The target was peptidoglycan-associated lipoprotein from Gammaproteobacteria.

Target sequence: MNFNRYVKLVLCLLATTVIASCSSNIGEVNSENSGAERSQNEANARRTEDAEAERQARTAVAEERKRRSALATRVFYFDFDISEFNPADRDILNYHAQDLASNSNKRIRVEGHADERGTREYNLALGERRANNVVNYLIVNGAARSQIESVSYGEERPADRSDSEASYQRNRRVELIFD

Starting minibinder sequence: MREARRFKRRAERVEKMPLDERGLREARRVLAELIRYIKANIGRMSDEELEFIFYEVVAPLERRIEQIERALAARQ

A model of the two together, with the target as the first chain:
């Protein structure tokens, strides 16, 4: 099921809002309204409807762009010796959790990593805590545990083998693996 | 889906128009007509048609409207 049900819901909400406005038929009560005044009122109502529809379409497009960008983000970085993910990544992880909740057939693997400083045993445990923190966040926000495989590679699968701080930063990460 | 493809062709013609107030008015008119079409037909539209309309018509039109708005603002 690759159809984006979110798009359908947004378009339906757009249609519903304007339909509620159209169902107010009180205007038929005035026999004194001239044809010109009535025509002008209808034109004004139409311009209001069109402006509202444009704002809602713009919001829908912006939100879908944000959703796609968030789902394209599959790597989350951590500070030295920290197992909690950056709070700034919550919005992105919320989109991932919602995507999993909406697609019960989707499966992902969450891979935890550390840089090479410390023992291999320590870094294996650190990578596991990083992965588990992300997994728990996804589950609390709607993902099913059955959708998620969790693994730690510790320091054994570096993204970058250099000795620089930039390399260490790139290695302190959790990766989401899916199609 | 025949009507959705007609809206796509209209949106493509809008994308060829100059970045000016005429282009902006036409883009908004096509979008408004599309939304009225959706309202009138939502109950019998397939998921495939709605997805096509969103990604192939609504999104390109909104991108064009934003592009024109930026161009007009830059002329001030």
């Amino acid at each position: 099921m690759n159809f984006n049900r979110y798009v359908k819901l947004v378009l339906c909400l757009l249609a519903t809002t304007v339909i509620a406005s159209c169902s107010s038929n009180i205007g038929e009560v005035n026999s004194e309204n001239s044809g010109a005044e009535r025509s002008q009122n209808e034109a004004n109502a139409r311009r209001t409807e069109d402006a509202e529809a444009e704002r809602q379409a713009r919001t829908a497009v912006a939100e879908e762009r944000k959703r796609r960008s968030a789902l394209a983000t599959r790597v989350f970085y951590f500070d030295f010796d920290i197992s909690e993910f950056n709070p700034a990544d919550r919005d992105i992880l919320n989109y991932h959790a919602q995507d999993l909740a909406s697609n019960s057939n989707k499966r992902i693997r969450v891979e935890g990593h550390a840089d090479e400083r410390g023992t291999r045993e320590y870094n294996l445990a650190l990578g596991e805590r990083r992965a588990n923190n992300v997994v728990n966040y996804l589950i609390v926000n709607g993902a099913a545990r059955s959708q998620i495989e969790s693994v730690s590679y510790g320091e054994e699968r570096p993204a970058d083998r250099s000795d620089s701080e930039a390399s260490y930063q790139r290695n302190r990460r959790v990766e989401l693996i899916f199609d | 889906m025949r009507e959705a493809r007609r809206f796509k062709r209209r949106a493509e013609r809008v994308e060829k128009m100059p970045l000016d107030e005429r282009g902006l008015r036409e883009a908004r008119r096509v979008l408004a007509e599309l939304i009225r079409y959706i309202k009138a037909n939502i109950g019998r539209m397939s998921d495939e048609e709605l997805e096509f309309i969103f990604y192939e018509v609504v999104a390109p039109l909104e991108r064009r409207i934003e592009q024109i708005e930026r161009a007009l603002a830059a002329r001030q």

All structures and binding outcomes described here were computed by a prediction model, not measured.

The first variant made L50A and R63E in the binder's third helix. L50 had rested against the target's K8 and L11, while R63 only grazed target R65. The pair was expected to hurt badly, and no reliable binding pose emerged. Alanine may have been too short to fill the leucine's place, although the two effects could not be separated.

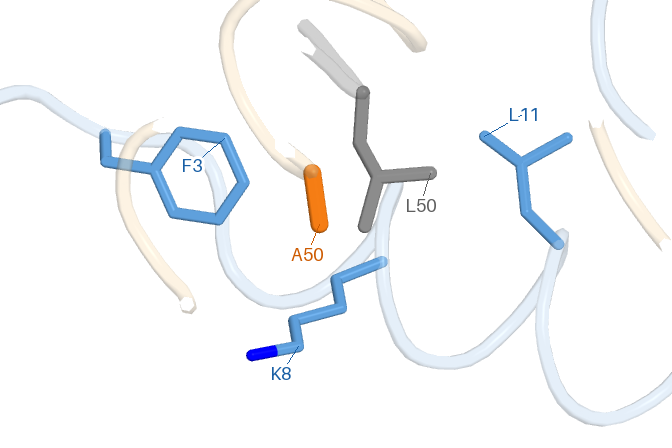
L50A, overlaid on the earlier design's pose, with the old side chain gray, the new one orange and target F3, K8 and L11 blue. These views use one predicted model apiece and draw its polar contacts as dashes; the description keeps to bonds found in a majority of the models.

Again from the starting design, I42A shortened a binder loop residue that touched target C12, and Y55F altered a third-helix tyrosine that lay against target E64 and R68 and hydrogen-bonded to E64. These mutations were expected to hurt. The binder's placement became uncertain, perhaps because phenylalanine lacks the hydrogen-bonding hydroxyl and alanine offers little nonpolar surface.

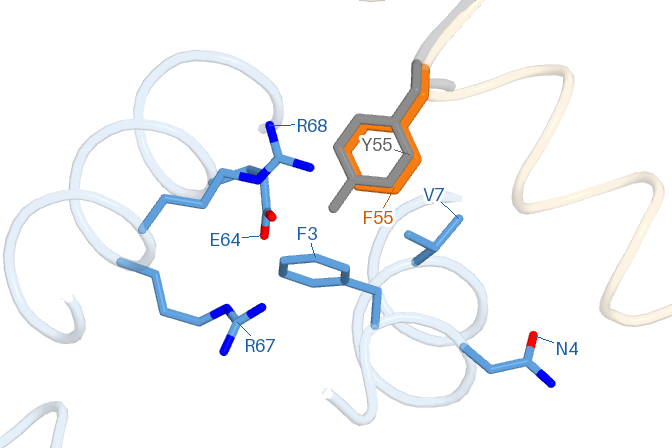
Y55F among target V7, E64, R67 and R68.

Next came R36Y with E48I. In the binder's second helix, R36 had formed a salt bridge with target D50 while lying against the like-charged target R46; binder E48 had no steady partner. The expectation was that this would hurt severely, and the complex could not be modelled with confidence. Loss of the salt bridge was a plausible cause, though an exposed isoleucine could also have contributed.

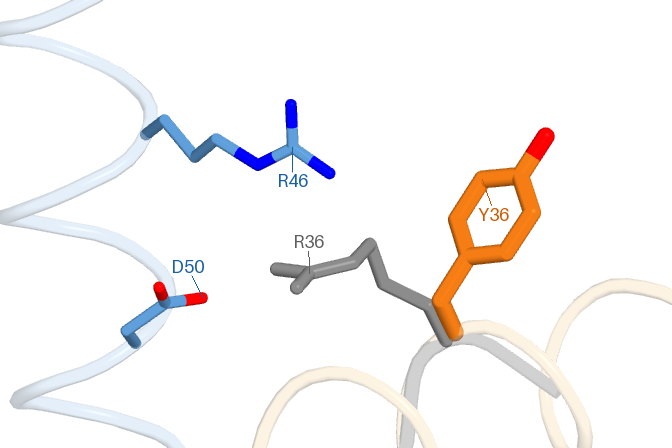
R36Y, overlaid on the earlier pose, beside target R46 and D50.

I42Y enlarged the loop residue next to target C12, and F54Q replaced a third-helix ring nestled among the target's V7, L11, A60, V61 and E64. Together they were expected to hurt a great deal, leaving no dependable pose. The phenylalanine had spanned two target helices, and a polar amide was probably a poor substitute on that largely nonpolar surface.

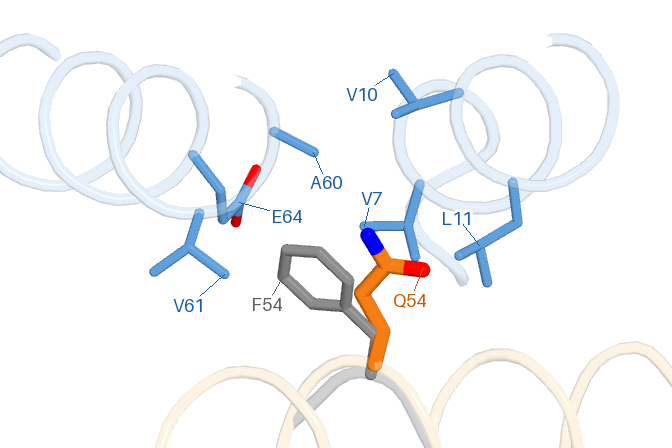
F54Q, overlaid on the earlier pose, among target V7, V10, L11, A60, V61 and E64.

Another variant combined R36A, at the salt bridge to target D50, with E62Q. The binder's E62, in the third helix, had leaned on target A57, R58 and V61, pairing with R58 but sitting near the negative charge of target E54. This too was expected to hurt greatly. No clear binding mode remained, possibly because both helices gave up a charge pair without gaining nonpolar packing.

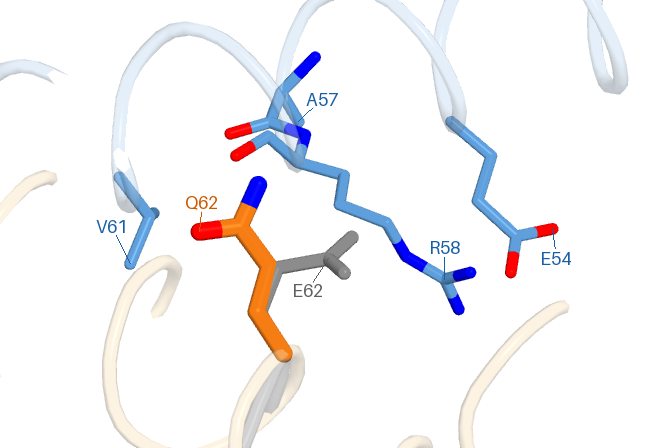
E62Q, overlaid on the earlier pose, with target E54, A57, R58 and V61.

R36G removed the same arginine from beside target R46 and D50, and I65Q changed a third-helix residue that just brushed target E54 and R58. The combination was expected to hurt heavily, and it gave no trustworthy contacts to inspect. Besides losing the salt bridge, glycine may have loosened the second helix.

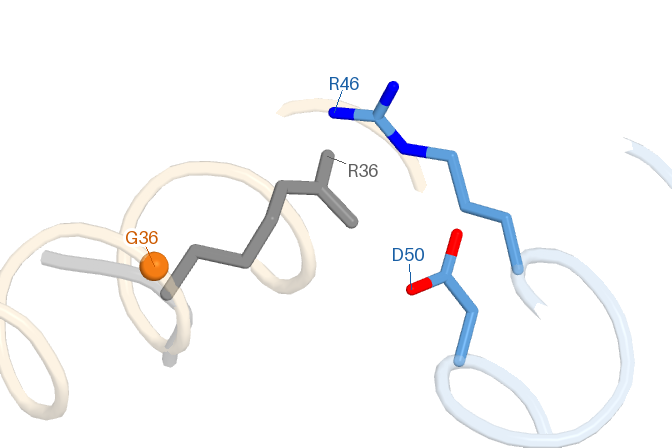
R36G, overlaid on the earlier pose, near target R46 and D50.

I35V trimmed a second-helix residue lying against target L14 and A53, while Y55R replaced the tyrosine hydrogen-bonded to target E64. They were expected to hurt sharply, so the starting design remained the best design so far. The pose was unresolved. Arginine could in principle pair with E64, but it may have been repelled by the target's nearby R67 and R68, and valine may have left a gap.

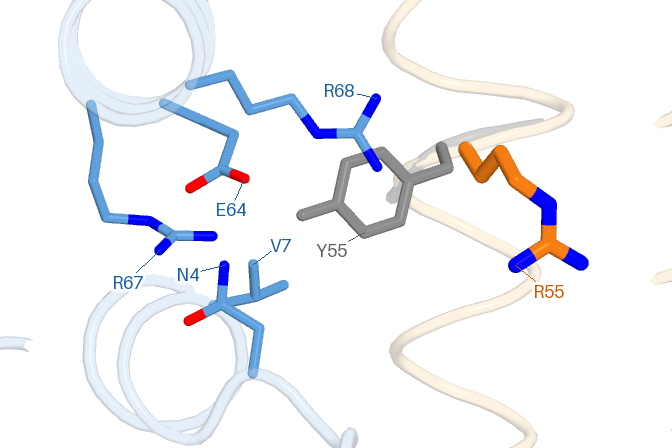
Y55R, overlaid on the earlier pose, with target V7, E64, R67 and R68.

E62V and R63E changed neighbours in the third helix: the glutamate that paired with target R58 near target E54, and the arginine that skimmed target R65. This variant was expected to help greatly and became the best design so far, with both mutations carried forward. V62 kept the packing against target A57, R58 and V61, E63 hardly reached R65, and binder I42 gained contact with target L11. Valine probably suited the nonpolar patch and relieved repulsion from E54, outweighing the lost salt bridge. E63 may also have been more comfortable near R65, so neither mutation could take sole credit.

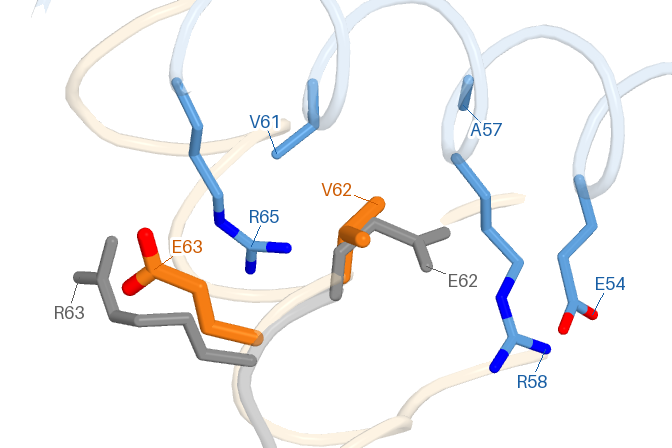
E62V and R63E facing target E54, A57, R58, V61 and R65.

On that background, L50D put a charge where leucine had met target K8 and L11, and A59I enlarged a third-helix residue touching target V61. The pair was expected to help, and both were kept in the new best design so far. Binder D50 retained the leucine's contacts and added a salt bridge to K8, while I59 stayed on V61. Elsewhere, the backbone of binder M45 hydrogen-bonded to K8, binder I38 reached L11, and binder E51 shifted from target F3 to V7, although binder F54 left target A60 and V61. The gain could have come from fuller coverage of V61, a more polar partner for K8, or both.

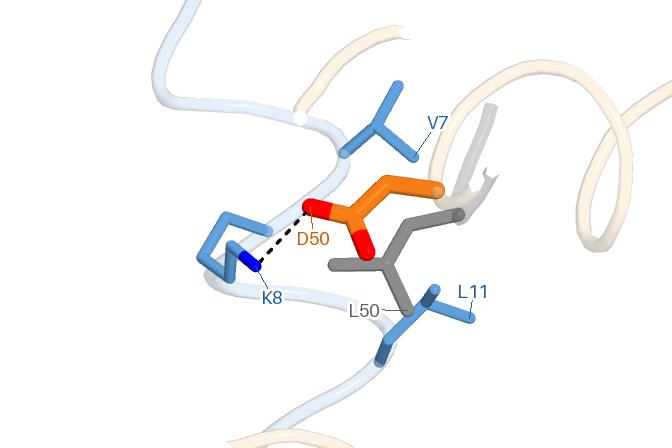
L50D beside target V7, K8 and L11.

R28N and K39D took positive charge off the second helix, where R28 had formed a salt bridge with target E54 and K39 had touched target A15. Against the new best design so far, they were expected to hurt. N28 scarcely reached E54, D39 stayed on A15, and binder E51 lost target V7. The missing charge pair was the most visible explanation, though the charge reversal may have mattered too.

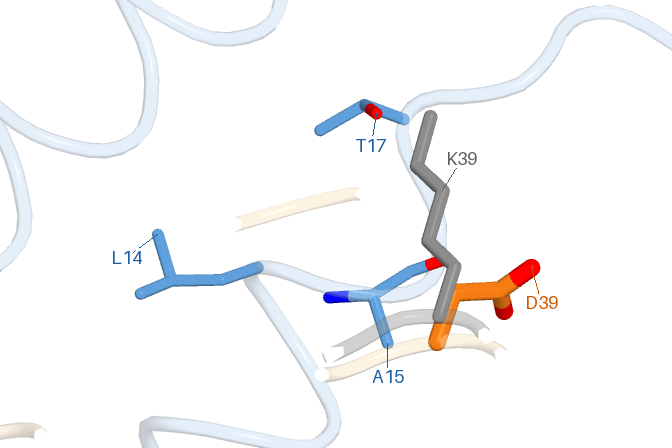
K39D near target L14, A15 and T17.

K39L replaced the lysine on target A15, and Y55F removed the hydroxyl from a tyrosine that now lay against target V7 and E64, still hydrogen-bonded to the latter. These changes were expected to hurt badly. L39 moved to target A53, and F55 touched target F3, V7 and E64 without the hydrogen bond. Binder I35 and R36 picked up contacts, but binder R28 and L31 lost their packing around target E54. A shifted second helix may therefore have added to the cost of the missing hydroxyl.

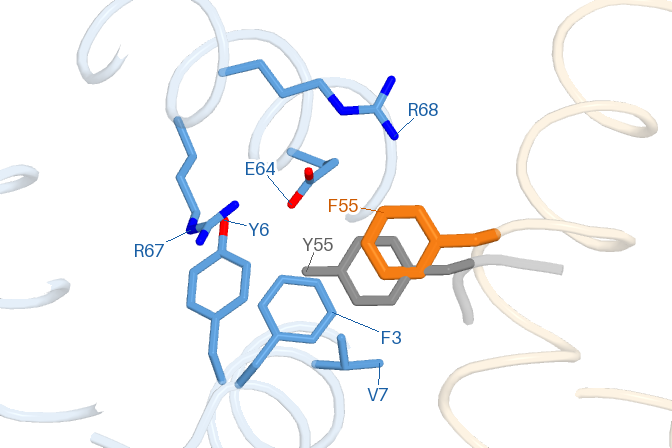
Y55F with target F3, Y6, V7 and E64.

M45L changed the loop residue whose backbone bonded to target K8, and E66A removed a third-helix salt bridge to target R65. Little difference was expected, and neither was retained. L45 only brushed K8, A66 had no lasting contact, and binder D50 no longer packed against K8. The lost interactions apparently contributed little, as is common for exposed polar contacts.

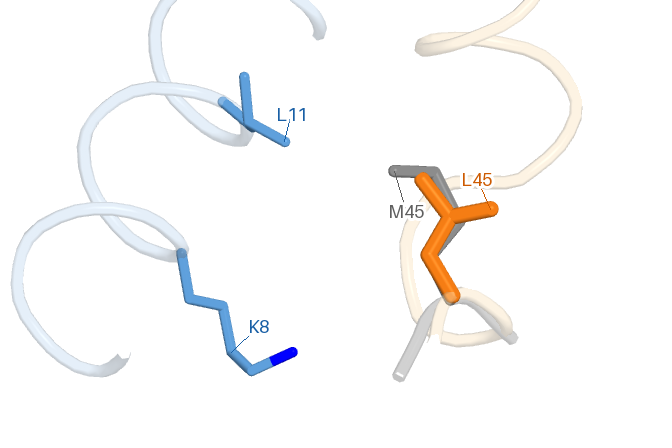
M45L next to target K8 and L11.

P18G altered a binder loop with no steady target contact, while D50Q neutralized the binder aspartate paired with target K8. The variant was expected neither to help nor to hurt, leaving the best design so far unchanged. Q50 still lay against target K8 and L11, but the salt bridge and the backbone hydrogen bond from binder M45 were gone. This suggested that packing at binder position 50 mattered more than charge.

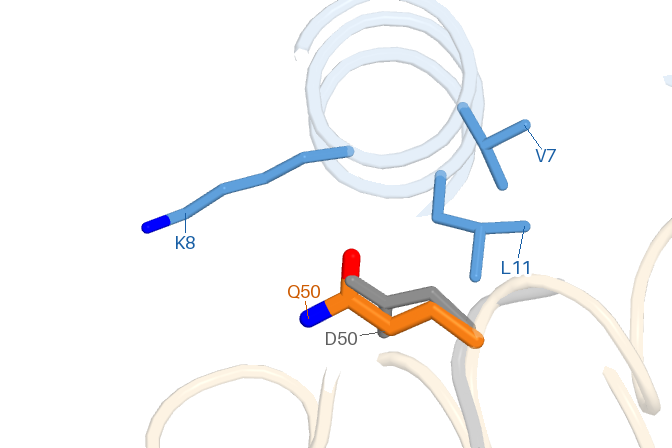
Binder D50Q with target V7, K8 and L11.

L31E introduced a carboxylate where a second-helix leucine had covered target E54 and A57, and E66Q neutralized the partner of target R65. The result was expected to hurt severely, with no convincing pose. Since removing binder E66 had been tolerated earlier, L31E was the likelier culprit, trading nonpolar packing for a negative charge beside E54.

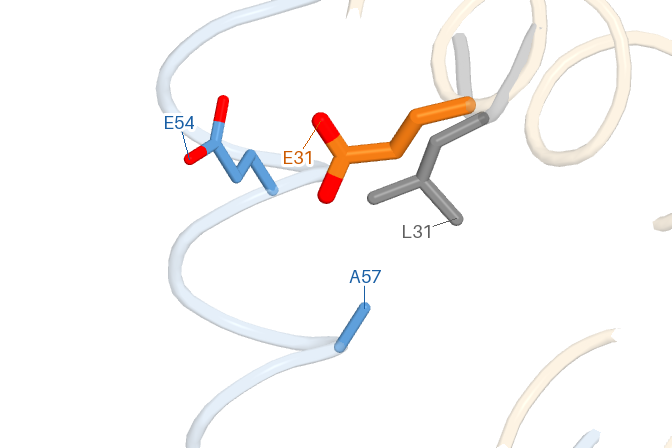
L31E, overlaid on the earlier pose, against target E54 and A57.

R36W and D50Y placed aromatic rings at binder positions that had formed salt bridges with target D50 and K8, respectively. They were expected to hurt. W36 settled against target R46 and E49, and Y50 against target K8 and L11. New contacts appeared with target F3, N4 and V18, while binder M45 lost its backbone hydrogen bond. The added contact seemingly did not repay the polar losses, of which the R36 bridge was probably the more important, given the tolerance for D50Q.

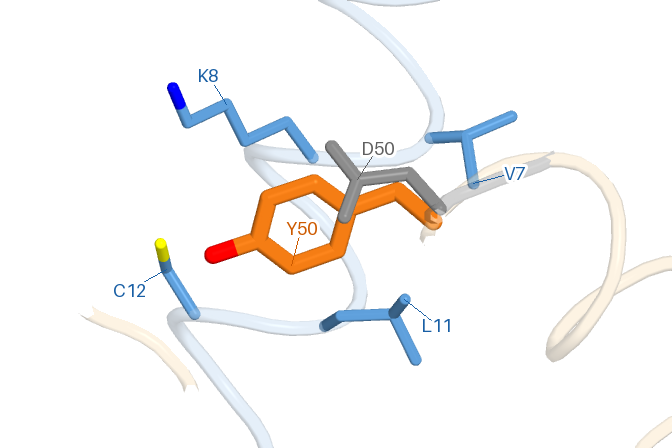
Binder D50Y among target V7, K8, L11 and C12.

I59T and V62S brought hydroxyl groups to the third helix, where I59 had touched target V61 and V62 had covered target A57, R58 and V61. This was expected to hurt greatly. Both new residues still met V61, but S62 lost A57 and R58. Binder F54 regained target A60 and V61, while the hold on target K8 loosened. Small polar side chains probably covered this nonpolar patch poorly and paid a price for shedding water.

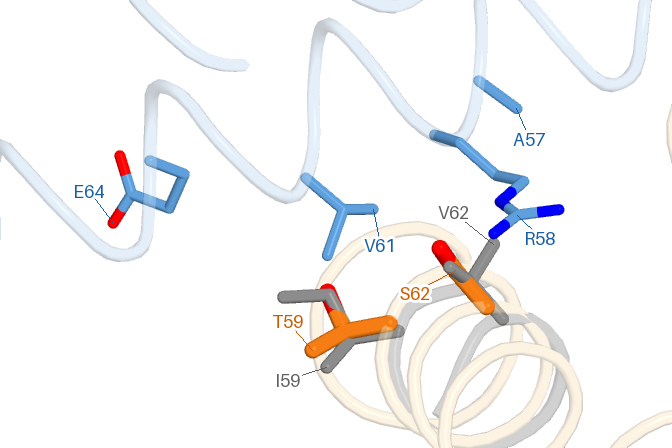
V62S and I59T opposite target A57, R58, V61 and E64.

R36E reversed the charge paired with target D50, and Y55L replaced the tyrosine on target V7 and E64. The two were expected to hurt. E36 now faced a like charge in target D50, and L55 touched only target F3. Binder L31, A32 and E51 also lost packing, despite some new contacts along the third helix. Repulsion and the missing hydrogen bond to E64 were both reasonable explanations.

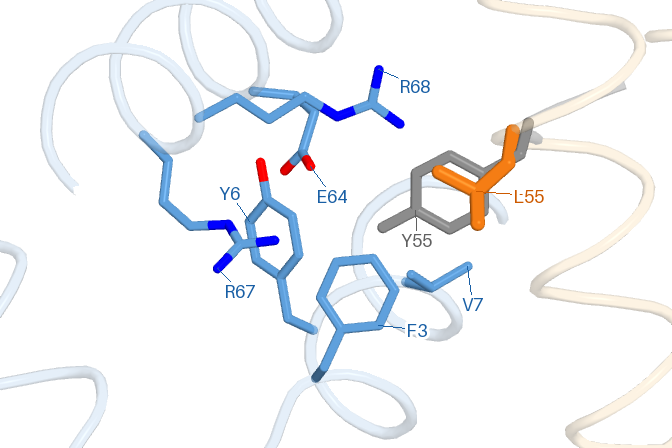
Y55L with target F3, Y6, V7 and E64.

The best design overall carried L50D, A59I, E62V and R63E, which together were expected to help greatly relative to the start, and its predicted interface was confident.

Final sequence: MREARRFKRRAERVEKMPLDERGLREARRVLAELIRYIKANIGRMSDEEDEFIFYEVVIPLVERIEQIERALAARQ

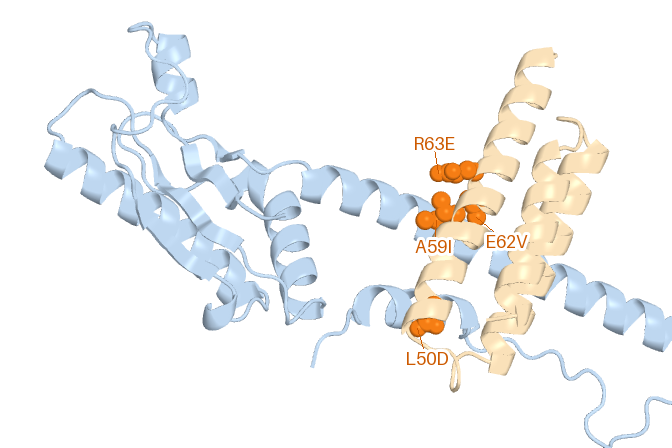
The final complex, with the target pale blue, the binder pale orange and the side chains changed by L50D, A59I, E62V and R63E as orange spheres.

The predictions favored a binder whose second and third helices laid a nonpolar surface across two target helices. Binder I38, I42 and F54 gathered around target L11, binder L31 and I35 covered target A57, A53 and L14, and branched nonpolar residues at binder positions 59 and 62 met the patch around target V61. Around that core, they favored tyrosine at binder position 55 to hydrogen-bond with target E64, and arginines at 28 and 36 to pair with target E54 and D50. Binder position 50 accepted aspartate or glutamine against target K8 and L11, and positions 45 and 66 appeared forgiving.

Because mutations came in pairs, these single-position preferences remained inferences. On that evidence, the changes to avoid were polar or charged residues at binder positions 31, 54, 59 and 62, smaller side chains at 35 and 42, alanine at 50, replacement of Y55, and loss of the positive charges facing the target's acidic residues.